Student: The target is crossover junction endodeoxyribonuclease RuvC, from unclassified Candidatus Omnitrophota.

Target sequence: MRIAGVDPGTIHAGVGIIDGSGREPKLIFSGTIHTTGNKLISVRLELIYTELKTVFERWKPDVVALENVFYNKNFQSAVRVGEARAAAMIAARACAISVVEYAPARVKQAVCGNGRASKEQVQYMVRHILNVRRPLDPDSADALAVALCHLNTRGRGVLQYAPTISAGRGIRSRVL

Starting minibinder: MSEEEELERKIIRLEYDVLDEDGEVMAGVIVLMKPRDAPEFLRLVLALPGIRYRIFVENEDEQ

Predicted complex (target, then binder):
Amino acid sequence: MRIAGVDPGTIHAGVGIIDGSGREPKLIFSGTIHTTGNKLISVRLELIYTELKTVFERWKPDVVALENVFYNKNFQSAVRVGEARAAAMIAARACAISVVEYAPARVKQAVCGNGRASKEQVQYMVRHILNVRRPLDPDSADALAVALCHLNTRGRGVLQYAPTISAGRGIRSRVL
Amino acid sequence: MSEEEELERKIIRLEYDVLDEDGEVMAGVIVLMKPRDAPEFLRLVLALPGIRYRIFVENEDEQ
Repeated sequence: MRIAGVDPGTIHAGVGIIDGSGREPKLIFSGTIHTTGNKLISVRLELIYTELKTVFERWKPDVVALENVFYNKNFQSAVRVGEARAAAMIAARACAISVVEYAPARVKQAVCGNGRASKEQVQYMVRHILNVRRPLDPDSADALAVALCHLNTRGRGVLQYAPTISAGRGIRSRVL
Repeated sequence: MSEEEELERKIIRLEYDVLDEDGEVMAGVIVLMKPRDAPEFLRLVLALPGIRYRIFVENEDEQ
């Protein structure tokens, strides 16, 4: 089973793909997309869509996992993140790939065992779990964390996406 | 060590720019993958217009 994770952003977007078919997850692909200059938002979103679609076409993940974002104190930043998430969803659908979403605290809890873990802790644990000895770009590491969250939910307990099951027995955010 | 074992310890870092019609960079992409995966991915990337790329072969354990 191949799982893609995406860390969406209009300036920096991360993508990672893992194989969860074995006893340990394996890193298949990691990538970061940087849009540069002061290009129009529509141009930047098209680039993100095109590049993600290329990745999904090559590795054909069974599912794309996204982080669901409700954090923002800044309205413009929330809008930009939403736009980038939409581009990623559309790229997945263009390849006939299902999309699932996870809350940030759930990603942190799945990867670190602590829903309030720092970004640095998440990135460290991603490298450890995937046995990656080289540094990863932060956006790629965050994307892989979302993929690992989905694997942990699906492969280690009842696999469900929905707020309604977040309090139930069907969600094991940590397997140790 | 066999060539297959040596290759499995390698990783490809592909860096590419997406250029506009004036040759200005619109986006930069950095991807890491196993060597066996690189030919088809590069083929897909090069089907897009305005691509400039560099390929690096690194050991999986390097910085």

All structures and outcomes here are model predictions, so experiments might show something different.

What does the binder replacement K34R do?

Tutor: The predicted effect is neutral. Loop residue K34 has no lasting target contact, and arginine only grazes the target's K26, L27 and I28, while binder M33 loses contact with target F29. The starting design remains the parent, the best so far on which each step builds.

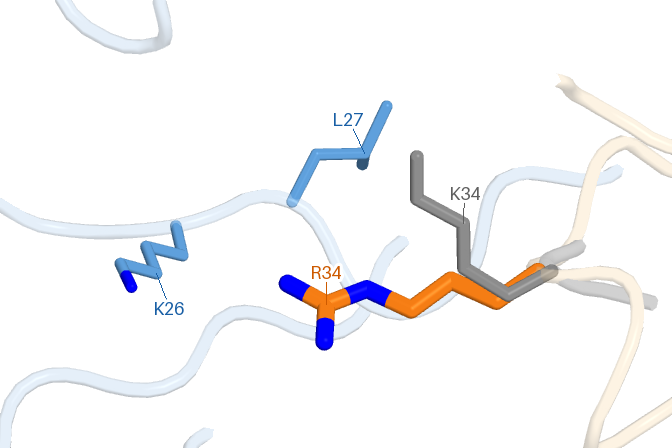
K34R near target K26 and L27, with the old side chain gray, the new one orange and target residues blue. In every panel, a dashed line is a polar contact in that particular model; some don't hold up in repeat predictions, and the text doesn't count them.

Student: What about R13Y with L32I?

Tutor: The calculation disfavors the pair. Binder R13 sits near the like charge of target R134, while L32 rests against R134 and pairs its backbone with target S30. The variant has no reliable pose, and neither replacement can be blamed alone.

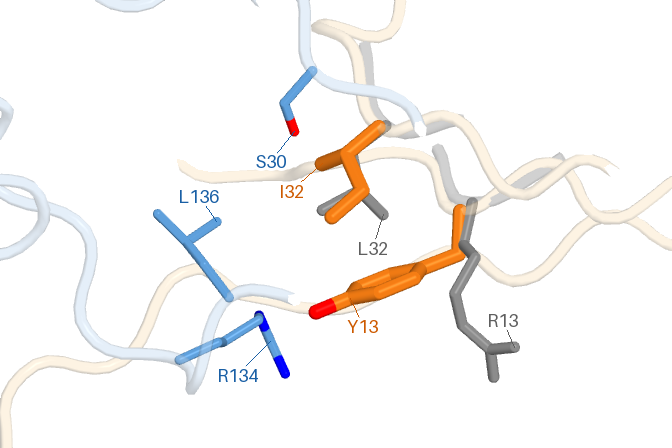
L32I and R13Y with target S30, R134 and L136.

Student: And A27R with E60M?

Tutor: The modelled interaction gets weaker. A27, in the binder's second strand, lies against target T35, and loop residue E60 skims target R134. Arginine may crowd alanine's space, but the new pose is uncertain and the replacements aren't separated.

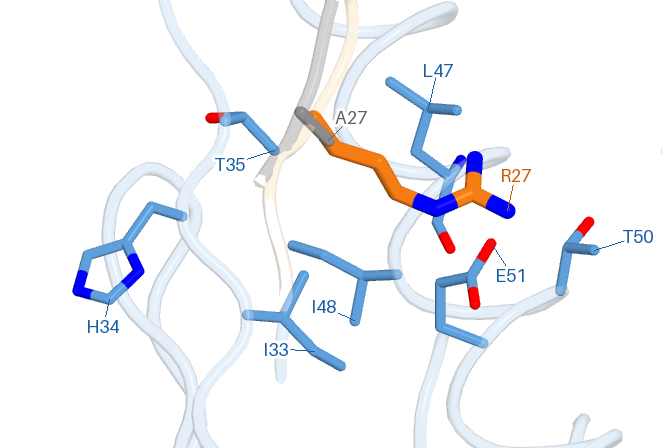
A27R overlaid on the parent's pose, near target I33, T35, L47 and E51.

Student: How does E60Q fare?

Tutor: The prediction is essentially unchanged. Glutamate's faint contact with target R134 becomes similarly faint contact with N131, R133 and R134, so the charge seems dispensable.

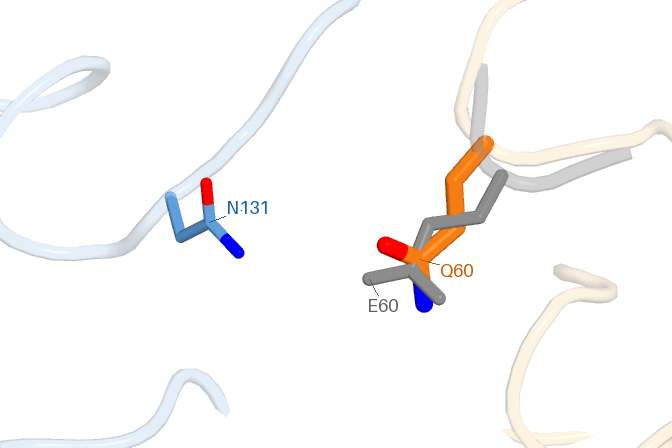
E60Q beside target N131.

Student: What happens with L44V?

Tutor: Its predicted effect is negative. L44, in the binder's second helix, leans on target R58. The shorter valine may lose that reach or suit the helix less well, though there is no dependable pose to check.

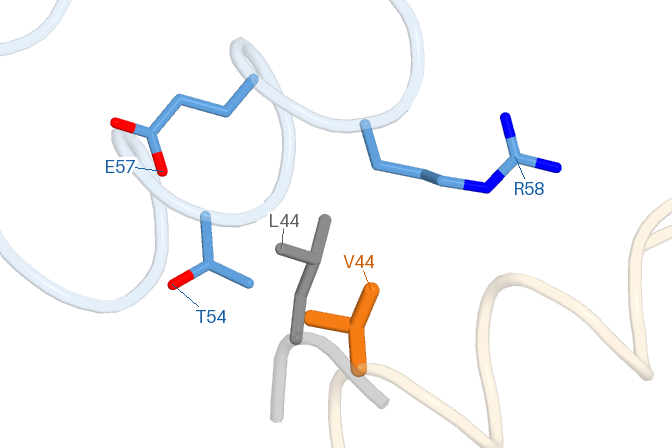
L44V with target T54, E57 and R58.

Student: And I30T together with E62D?

Tutor: The calculation favors this step, and both replacements enter the parent. Binder position 30 keeps its backbone hydrogen bond with target T32, position 62 still only brushes target R134, and binder M33 loses contact with target F29. These contacts don't explain the gain, and neither replacement can take sole credit.

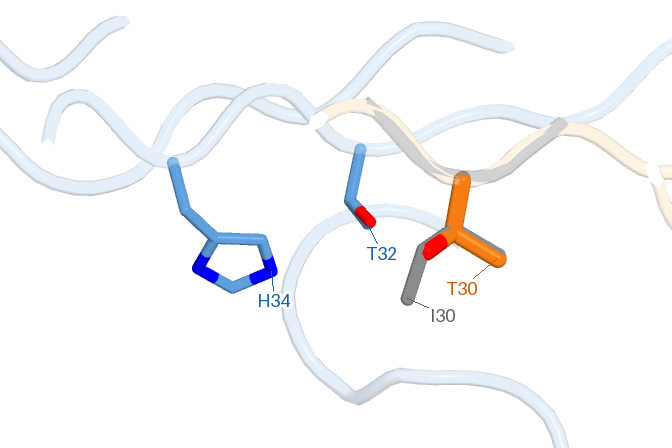
I30T with target T32 and H34.

Student: What does G28E do to this parent?

Tutor: It weakens the modelled interaction. G28, in the binder's second strand, pairs backbone to backbone with target H34. With glutamate the binder cannot be placed reliably, leaving the cause unclear.

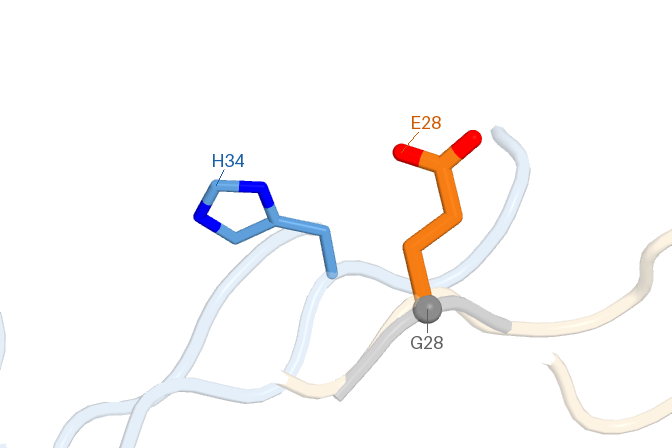
G28E beside target H34.

Student: How about E60A?

Tutor: The calculation is indifferent. Glutamate and alanine alike hardly reach target R133 and R134, so there is probably little to lose.

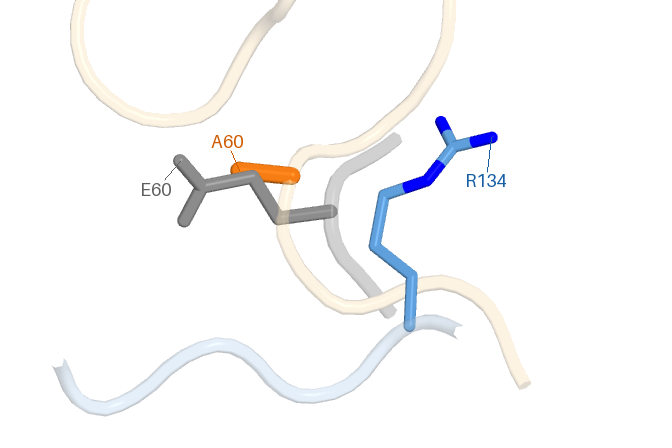
E60A beside target R134.

Student: And D20Y?

Tutor: The predicted effect is strongly negative. Binder loop residue D20 forms a salt bridge with target K39. Tyrosine removes the charge and adds bulk, and either could be responsible, since its pose is unresolved.

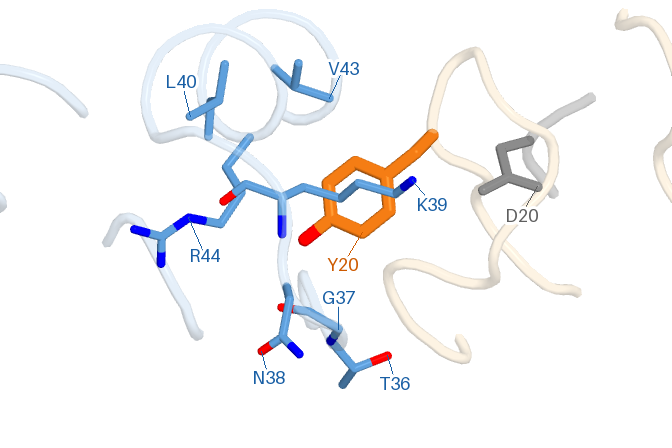
D20Y overlaid on the parent's pose, near target T36, K39 and V43.

Student: What comes of V18H?

Tutor: The modelled interaction gets much stronger, and H18 joins the parent. Valine, in the binder's first strand, sits against target L47. Histidine keeps that contact and also reaches target E51, lying against it and forming a hydrogen bond. Its ring probably suits this mixed patch by offering a flat face to the leucine and a donor to the carboxylate.

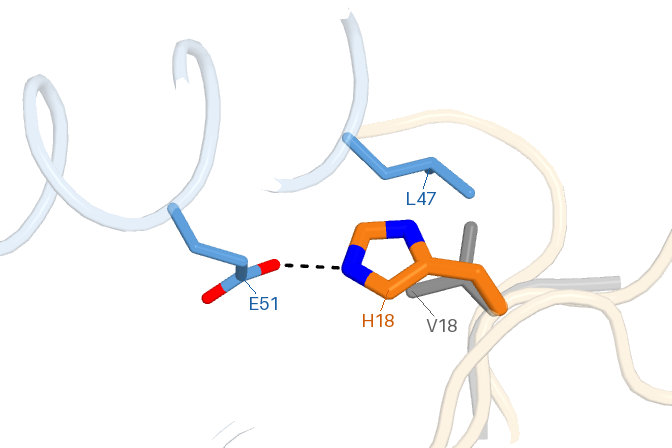
V18H with target L47 and E51.

Student: What about D37F?

Tutor: It is heavily disfavored by the calculation. D37, in the binder's second helix, makes a salt bridge and a backbone hydrogen bond with target R58 and touches W59. Phenylalanine contacts target I28 and W59 but gives up both bonds. Hydrophobic contact apparently cannot make up for them.

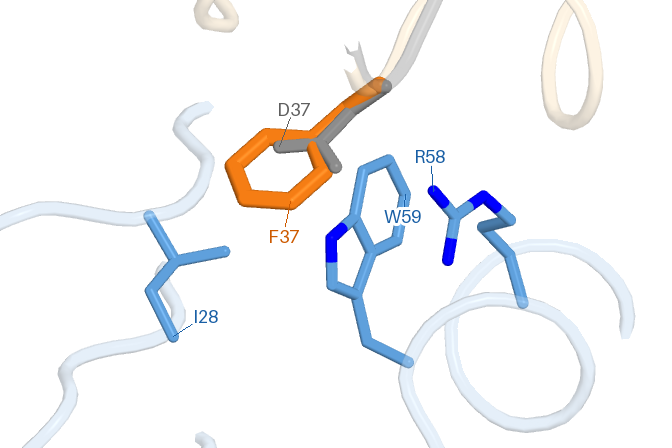
D37F with target I28, R58 and W59.

Student: And L32Y?

Tutor: The predicted effect is positive, so Y32 is carried forward. Like leucine, it pairs with the backbone of target S30 and lies against target R134, where an aromatic ring may better suit the flat, charged end of arginine. R134 also changes binder partners: it gains a salt bridge and a backbone hydrogen bond with E60, loses its bridge with E58, and no longer sits near the positive R13. That rearrangement may contribute.

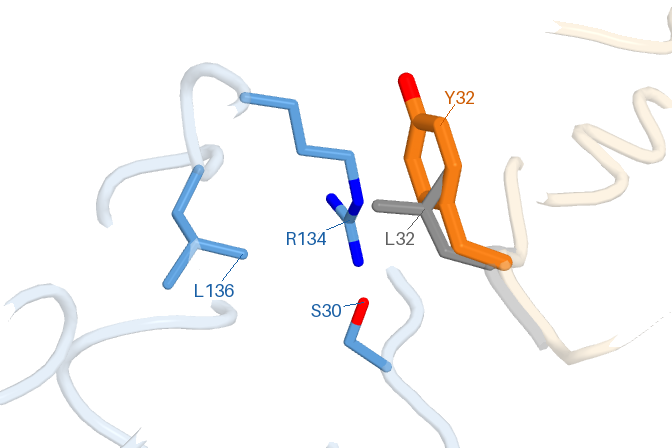
L32Y with target S30, R134 and L136.

Student: What does G28E do now, with H18 and Y32 present?

Tutor: This time the modelled interaction holds level, and the parent stays. The backbone bond with target H34 survives, and binder V25 gains a backbone hydrogen bond to target T36. Perhaps the improved interface tolerates a replacement that the earlier one cannot.

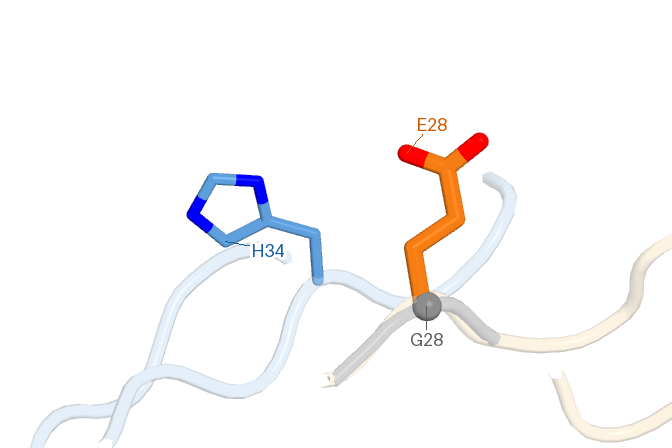
G28E with target H34.

Student: How about V31T with E60A?

Tutor: Together their predicted effect is neutral, so neither is kept. Binder V31 touches target F29 and G31, whereas threonine retains only F29. Alanine loses both of E60's bonds with target R134 and just grazes R133.

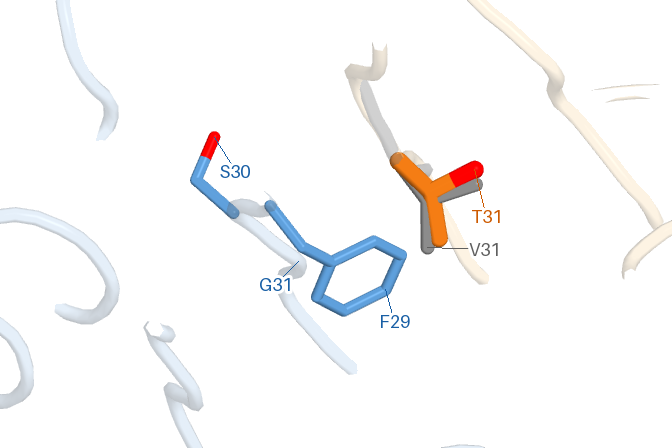
V31T with target F29, S30 and G31.

Student: And D61P?

Tutor: The calculation has no clear preference, and D61 stays. Proline trades this loop's salt bridge with target R133 for close contact and a backbone hydrogen bond there, while binder E60 loses its backbone bond with target R134. The changes may offset each other, or simply matter little.

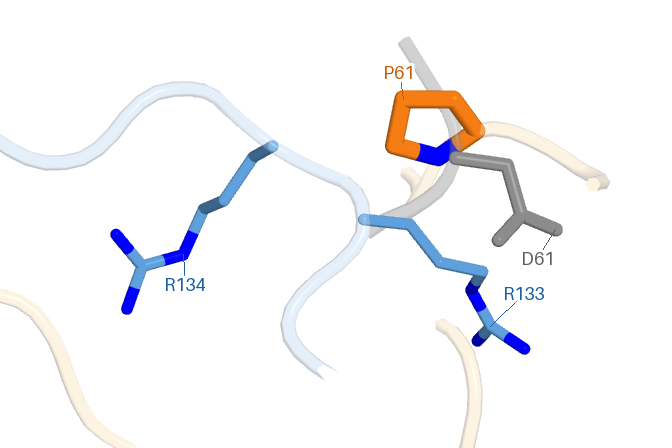
D61P with target R133 and R134.

Student: What does E60A do alone in this parent?

Tutor: The modelled interaction stays about the same. The salt bridge and backbone bond with target R134 give way to glancing contact with R133 and R134. This suggests that E60's bonds are not the main reason L32Y helps.

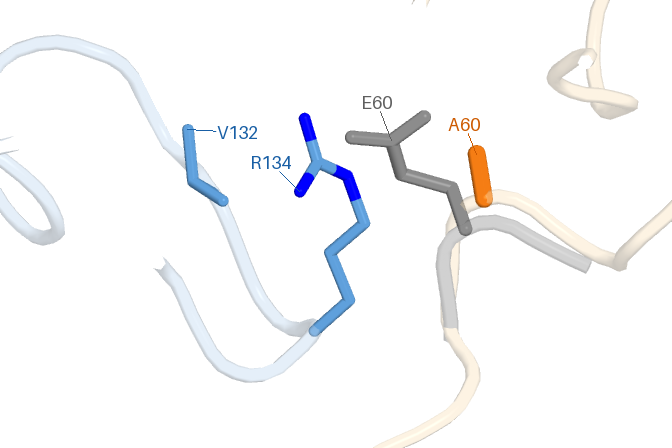
E60A with target V132 and R134.

Student: Which design comes out best overall?

Tutor: The one carrying V18H, I30T, L32Y and E62D. The calculation strongly favors it over the start, and its interface is predicted with confidence.

Final sequence: MSEEEELERKIIRLEYDHLDEDGEVMAGVTVYMKPRDAPEFLRLVLALPGIRYRIFVENEDDQ

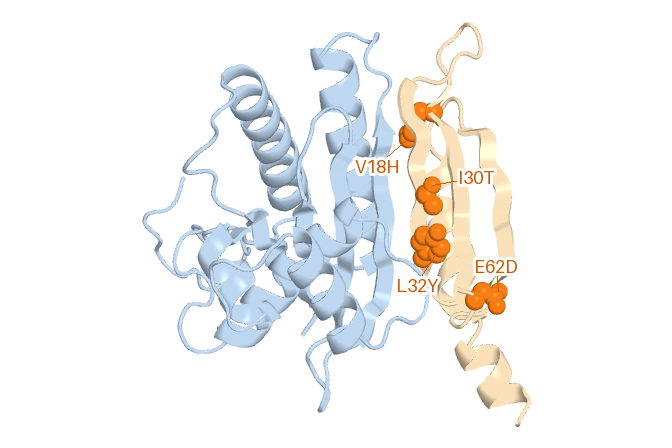
The final complex, with the target pale blue, the binder pale orange and side chains that differ from the start as orange spheres.

Student: So what does this target want from a binder?

Tutor: The predictions favor a strand whose positions 26, 28, 30 and 32 pair with the backbone of target T36, H34, T32 and S30. Along it, they prefer tyrosine at 32 against target R134, and T30 with its companion replacement D62. The standout preference is histidine at 18, spanning target L47 and E51 and joining binder Y16 in hydrogen bonding to that glutamate.

They also favor aspartates at binder 20 and 37, facing target K39 and R58, and leucine over valine at 44. Binder M33 and F41 cover the hydrophobic patch around target F29, though no step tests them.

Above all, the predictions argue against exchanging those two aspartates for aromatics. Arginine at 27, tyrosine at 13 and isoleucine at 32 are suspect, but only from paired replacements. Binder loop positions 60 and 61 can lose their salt bridges at little predicted cost, so a charge pair in a model is not always one the interface depends on.